Side-chain changes in an antibody Fv directed at ribosome hibernation promoting factor

The target, ribosome hibernation promoting factor: MNVKLNVRSVNFDADRKLINFIQERLNKLTHFFDRIIEADVYLKVDNNHEIENKTVEIRLMIPGNDLFAKKTAKNFEAATDEVTEALRRQAKKRKEKVWGVQ

The starting Fv, numbered sequentially along each chain: VH: EVQLVESGGGLVKPGGSLRLSCAASGFTFGGAQMHWVRQTPEKRLEWVATITSLEDDTYFPDSVKGRFTISRDNAKNSLYLQMNSLRAEDTAVYYCARLINTYNTNYYNQMGVWGQGTTVTVSS VL: DIVMTQTPLSLSVTPGQPASISCKSSQRLLDPLGNTVLNWYLQKPGQSPQLLIYYASNRYSGVPDRFSGSGSGTDFTLKISRVEAEDVGVYYCMQTLEEPLTFGGGTKVEIK

In silico complex, binder last:
Amino acid sequence: MNVKLNVRSVNFDADRKLINFIQERLNKLTHFFDRIIEADVYLKVDNNHEIENKTVEIRLMIPGNDLFAKKTAKNFEAATDEVTEALRRQAKKRKEKVWGVQ
Amino acid sequence: EVQLVESGGGLVKPGGSLRLSCAASGFTFGGAQMHWVRQTPEKRLEWVATITSLEDDTYFPDSVKGRFTISRDNAKNSLYLQMNSLRAEDTAVYYCARLINTYNTNYYNQMGVWGQGTTVTVSS
Amino acid sequence: DIVMTQTPLSLSVTPGQPASISCKSSQRLLDPLGNTVLNWYLQKPGQSPQLLIYYASNRYSGVPDRFSGSGSGTDFTLKISRVEAEDVGVYYCMQTLEEPLTFGGGTKVEIK
């Protein structure tokens, strides 16, 4: 099942392969959240001459609250993997808080 | 002001080669997915080539695949089309263009601009 | 390949009257994000094509509000509510869903 995406790229034209990669990774988050309403994806290239200048920012909308992660890497795919892992860890912490080590 | 200016058109015999150039200004060229589109004497518009912004992947229709090469020089804000093994059916006005990006639901970077064109005539 | 079919091939319109141009695609033009990736261009005499409408219904910057686009799936319409002399030219629809990118055959609009 596809997570509903809203994608914005700043100062560059995102390619089909990149958007499909992001979609695939976000779809895997449905294993860790009961329901994902949608995801806002923000893609940015910084012109600061750093090797790691590709930023992915994702706001994940779930019932009750939004979750957020932002990562910078040398390519968007690596940054996306880092963001989705951060969101997955947030899901794990939420489940551990609710269900606890009791 | 956004501008695209093509050059390098001319008369060439079948089997010959030409290199077209496109000078870009008024936008961040290195971030743009760029295209070549041609208009035949019959006024049909035909897509000819695409080069992506970040990975420089290229795409071509079967009619020109293997004969045409698209490239860019982001330091010079320039797009190129190398045309080899030219045929009479390649006769057209060639435009460089930035087209609406398909996989972006936010319209912040949407730009639809074409150059003024350069004429290529392939004739004996 | 996605075939784009425009009708009519030409129109003669009295100034101030409406005009309507049809574009039909051989398959649906819906991308995975829910966008209808159909664009409309006008090529005025002696000029290059200029963008009028993107994503079926969004007017491009600087385009007068007498131009409107509608449609979904495979059937699309460009309407001009009151044709002016500056609207003369050839109108093209274009799909950017998949390669090869393809255009309609064009509709010539003239003032009679």

All structures and binding outcomes described here were computed, and none was measured.

1. Heavy R98N + heavy Y103F gave a large predicted regression from the starting design. Heavy R98 had formed a salt bridge with target D13, and heavy Y103 had rested against target R16 and I19. The variant could not be placed reliably on the target. Losing the charge pair was a plausible cause, but its effect could not be separated from that of removing the tyrosine hydroxyl.

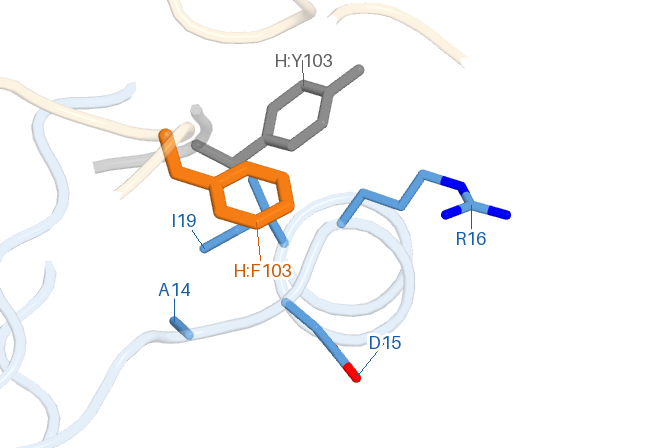
Heavy Y103F beside target A14, D15, R16 and I19, with the old side chain gray, the new one orange and target residues blue. Here and below, any dashes link polar atoms that lie close in one sampled model; the description keeps to bonds found in a majority of the models.

2. When heavy Q33I + heavy N109E was introduced, the modelled complex was far tighter, and this design became the running best. Heavy I33 kept the backbone hydrogen bond and packing with target D13 and added packing against D15, suggesting that a compact nonpolar side chain fitted there. Heavy N109 had only grazed target S9 and N11, and the glutamate made no persistent contact in this model.

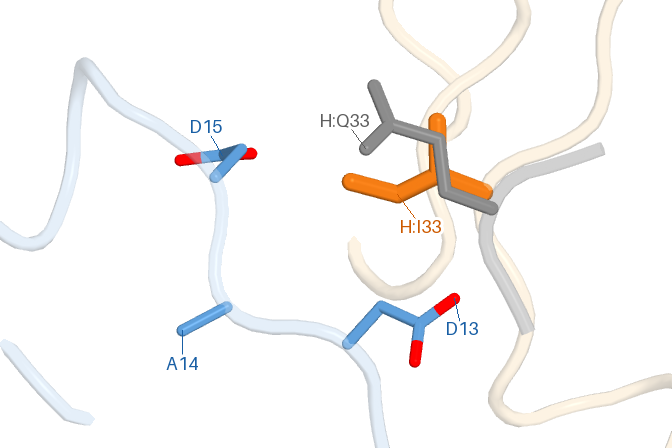
Heavy Q33I with target D13, A14 and D15.

3. The heavy G31N + heavy Y103K variant was predicted to bind far less avidly than the running best. Heavy G31 had hydrogen-bonded to target D13, backbone to backbone, and heavy Y103 had lain against target A14 and I19. No dependable structure emerged, so crowding at the glycine site and a charge beside nonpolar residues remained only possible explanations.

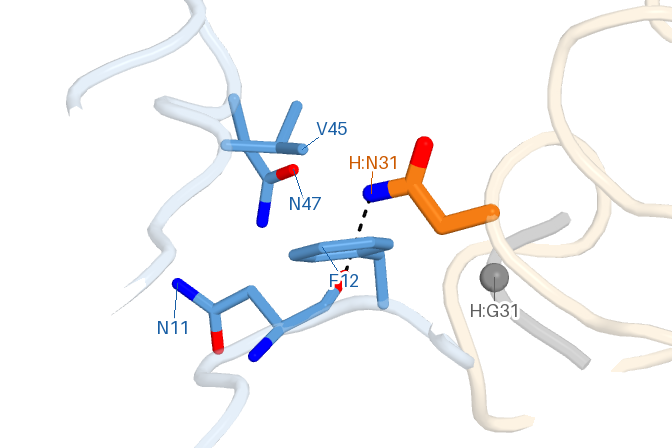
Heavy G31N with target N11, F12, V45 and N47.

4. For light D31N, the computed verdict was an improved binder, and the change was carried forward. Neither aspartate nor asparagine held a contact with the target. Heavy L54 gained packing against target L18, but the contacts did not explain why removing this charge helped.

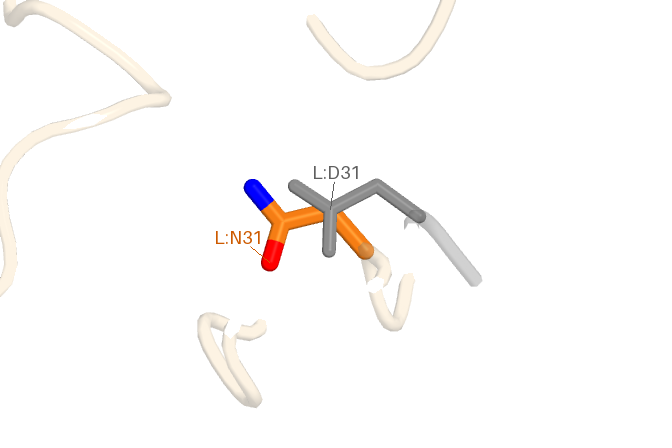
Light D31N, with no target residue near enough to draw.

5. Predicted affinity after heavy T28N + heavy T105I stood above that of the running best, and both changes were kept. Heavy T28 had only brushed target N11, whereas asparagine hydrogen-bonded to its backbone. Heavy I105 gave up threonine's side-chain hydrogen bond to target V7, kept the backbone pairing and packed against N6 and R8, as suits a branched residue beside a strand. Heavy N104 gained packing against target R8 and S9. Heavy E109, which by the preceding design had formed a salt bridge with target R8, traded it for a hydrogen bond to the N11 backbone. Either change could have supplied the gain.

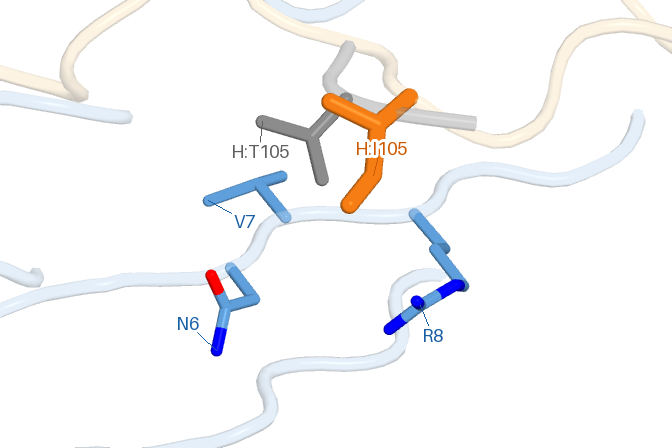
Heavy T105I with target N6, V7 and R8.

6. With light P32I, the binder was predicted to rank alongside the running best. Isoleucine reached target Q23, where proline had made no lasting contact. The added packing brought no evident benefit, and proline stayed.

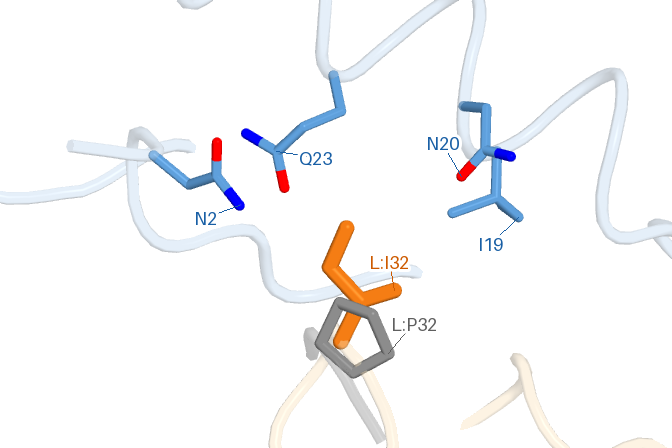
Light P32I with target N2, I19, N20 and Q23.

7. Heavy E109N gave a large predicted regression from the running best. Glutamate had packed against target V10 and hydrogen-bonded to the N11 backbone, while the restored asparagine merely skimmed S9. Packing also lapsed between heavy T52 and target D15, and between heavy I105 and target R8. This lone reversion showed that glutamate mattered in this background, perhaps through its reach, its charge or both.

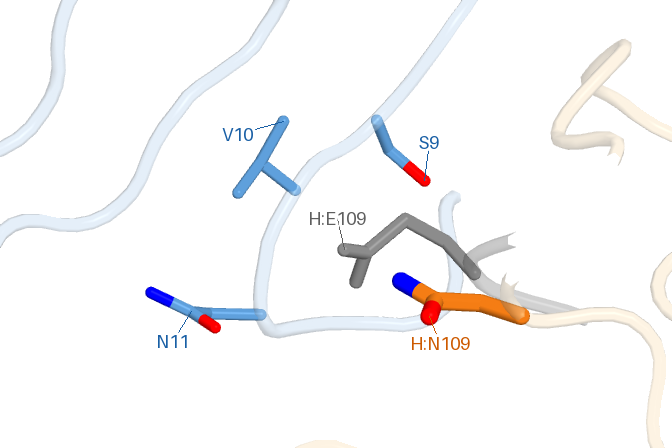
Heavy E109N with target S9, V10 and N11.

8. When heavy G31S + heavy I33Q was introduced, the modelled complex was far weaker. Serine kept the backbone bond to target D13, touched F12 and hydrogen-bonded to the N11 backbone, but heavy N28 lost its own bond there. Glutamine surrendered isoleucine's packing against target D15, and the salt bridge from heavy E55 to target K17 disappeared. The new contacts apparently did not repay these losses.

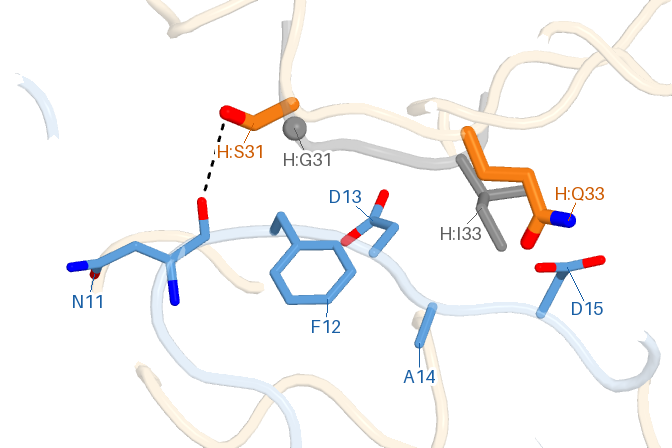
Heavy G31S + heavy I33Q with target N11, F12, D13, A14 and D15.

9. The heavy Y103W + light L33F variant was expected to bind about as well as the running best, and was not adopted. Tryptophan covered target A14, D15, R16 and I19, as tyrosine had. Phenylalanine retained leucine's contacts with target L5, V7 and I19 and added N6. This largely nonpolar patch seemed to accept bigger side chains without rewarding them.

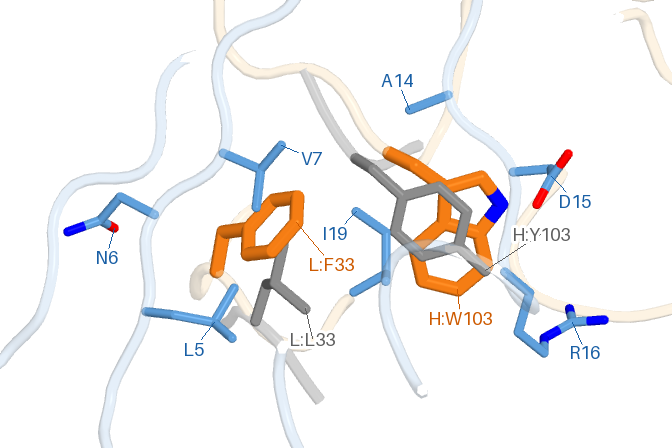
Heavy Y103W + light L33F with target L5, N6, V7, A14, D15, R16 and I19.

10. For heavy G31I + heavy A32S, the computed verdict was a severely impaired binder. Isoleucine preserved the backbone bond to target D13 and added packing against N11 and F12, while serine, like alanine, scarcely met D13. However, heavy N28 lost its bond to target N11, and heavy I105 lost its packing against target N6 and R8. Bulk in place of glycine may have displaced these contacts.

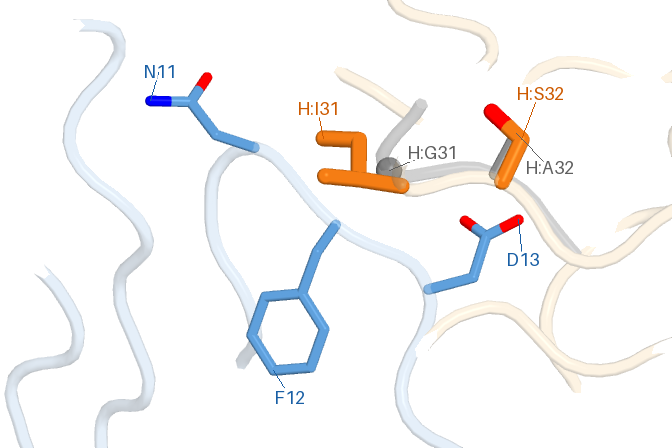
Heavy G31I + heavy A32S with target N11, F12 and D13.

11. Predicted affinity after heavy S53I + heavy E109K stood far below that of the running best. Lacking a hydroxyl, isoleucine replaced serine's hydrogen bond to the target D13 backbone with packing against F12. Lysine reversed glutamate's charge and lost its contacts with target V10 and N11, and heavy N104 lost some of its hold on target R8 and S9. Either change could have been responsible.

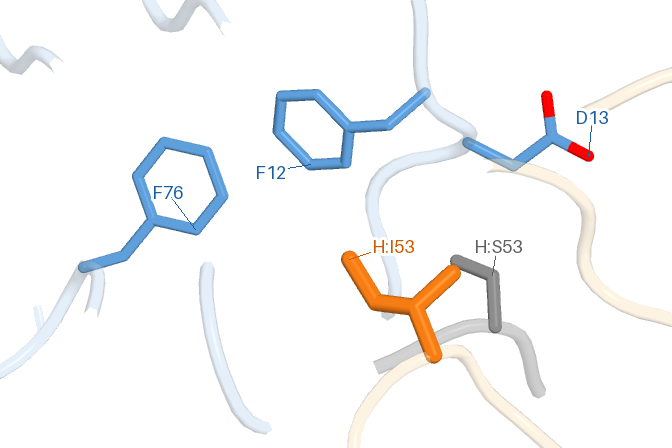
Heavy S53I with target F12, D13 and F76.

12. With heavy Y59W + heavy E109A, the binder was predicted to rank far below the running best. Tyrosine had made only glancing contact with target R16, and tryptophan made none that persisted. Alanine lost glutamate's contacts with target V10 and N11, which design 7 suggested was the costlier loss.

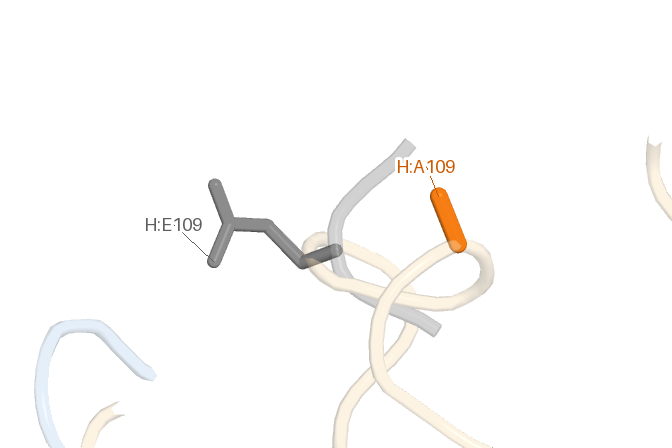
Heavy E109A, with the old binder laid onto the new pose and no target residue near enough to draw.

13. Heavy T52S + heavy N104Q gave a large predicted regression. Without threonine's methyl group, serine hardly reached target D15. Glutamine still hydrogen-bonded to target S9 and now touched V7, but lost asparagine's bond to the S9 backbone and its packing against R8 and S9. Heavy E109 also lost its bond to target N11. Both changes were conservative, suggesting that exact size mattered at one site or both.

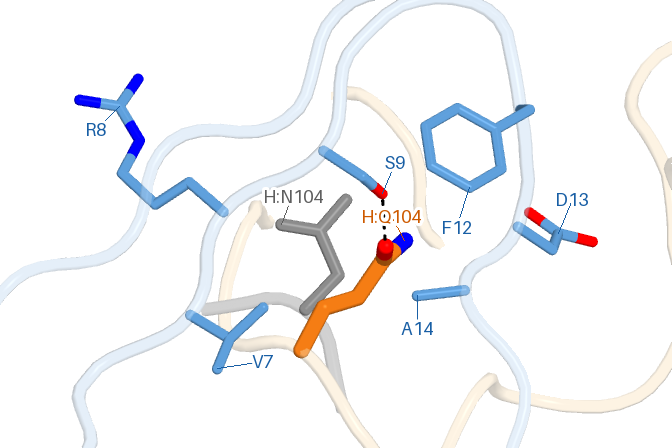
Heavy N104Q with target V7, R8, S9, F12, D13 and A14.

14. When heavy D57E was introduced, the modelled complex was weaker. Both acids formed a salt bridge with target K17, and light L97 gained a backbone hydrogen bond to target R16. The contacts did not account for the decline, although a longer, more flexible side chain may cost more to hold in place.

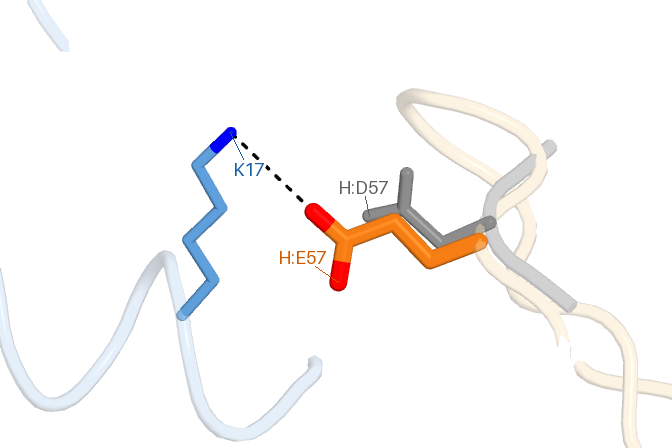
Heavy D57E with target K17.

15. The heavy E109T + heavy M111Q variant was predicted to bind less avidly than the running best. Threonine lost glutamate's contacts with target V10 and N11, and heavy I105 parted from target N6, though heavy Y103 gained a hydrogen bond to target R16. Neither residue at heavy 111 engaged the target steadily, so any effect there was presumably indirect.

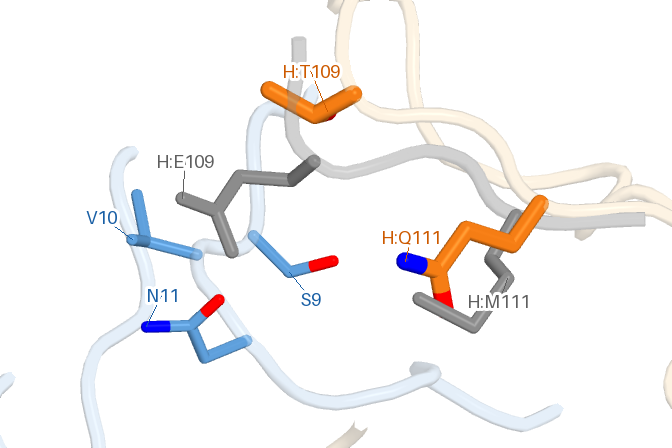
Heavy E109T + heavy M111Q with target S9, V10 and N11.

16. For heavy I33Y, the computed verdict was a severely impaired binder. Tyrosine retained isoleucine's contacts, packed against target A14 and added hydrogen bonds to A14 and D15. Yet heavy T52 and Y103 lost their packing against target D15, and heavy E55 lost its salt bridge with target K17. The large ring probably won its contacts at its neighbours' expense.

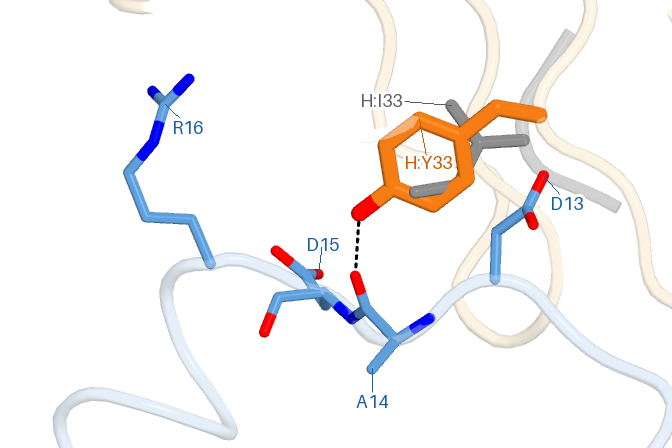
Heavy I33Y with target D13, A14, D15 and R16.

The best design overall was design 5, carrying heavy T28N + heavy Q33I + heavy T105I + heavy N109E + light D31N. It was predicted to bind far better than the start, through a confidently modelled interface.

Its sequence: VH: EVQLVESGGGLVKPGGSLRLSCAASGFNFGGAIMHWVRQTPEKRLEWVATITSLEDDTYFPDSVKGRFTISRDNAKNSLYLQMNSLRAEDTAVYYCARLINTYNINYYEQMGVWGQGTTVTVSS VL: DIVMTQTPLSLSVTPGQPASISCKSSQRLLNPLGNTVLNWYLQKPGQSPQLLIYYASNRYSGVPDRFSGSGSGTDFTLKISRVEAEDVGVYYCMQTLEEPLTFGGGTKVEIK

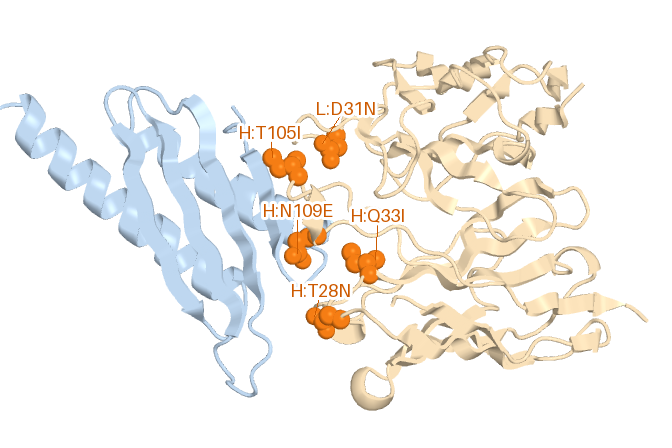
The whole final complex, with the target pale blue, the binder pale orange and side chains that differ from the start as orange spheres.

The predictions favored a binder that followed the target from the L5–V10 strand, through the N11–D15 loop and into the next helix. Along the strand, they favored a branched nonpolar residue at heavy 105, short amides at heavy 104 and 106, and glutamate at heavy 109. In the loop, heavy N28 bonded to target N11, while target D13 was held by the backbones of heavy G31 and I33, the hydroxyl of heavy S53 and the charge of heavy R98. Compact heavy I33 and T52 packed against target D15. Heavy L54, heavy Y103 and light L33 supplied nonpolar or aromatic cover, and acidic residues met the helix, heavy E55 and D57 at target K17 and light E99 at target R16. Off the interface, asparagine was preferred to aspartate at light 31.

Single changes argued against tyrosine at heavy 33, a longer acid at heavy 57 and asparagine at heavy 109. Every other replacement of heavy E109, and those of heavy G31, T52, S53, R98 and N104, also fared poorly, though only in paired changes. Above all, the predictions disfavored bulk that gained new contacts while displacing established ones.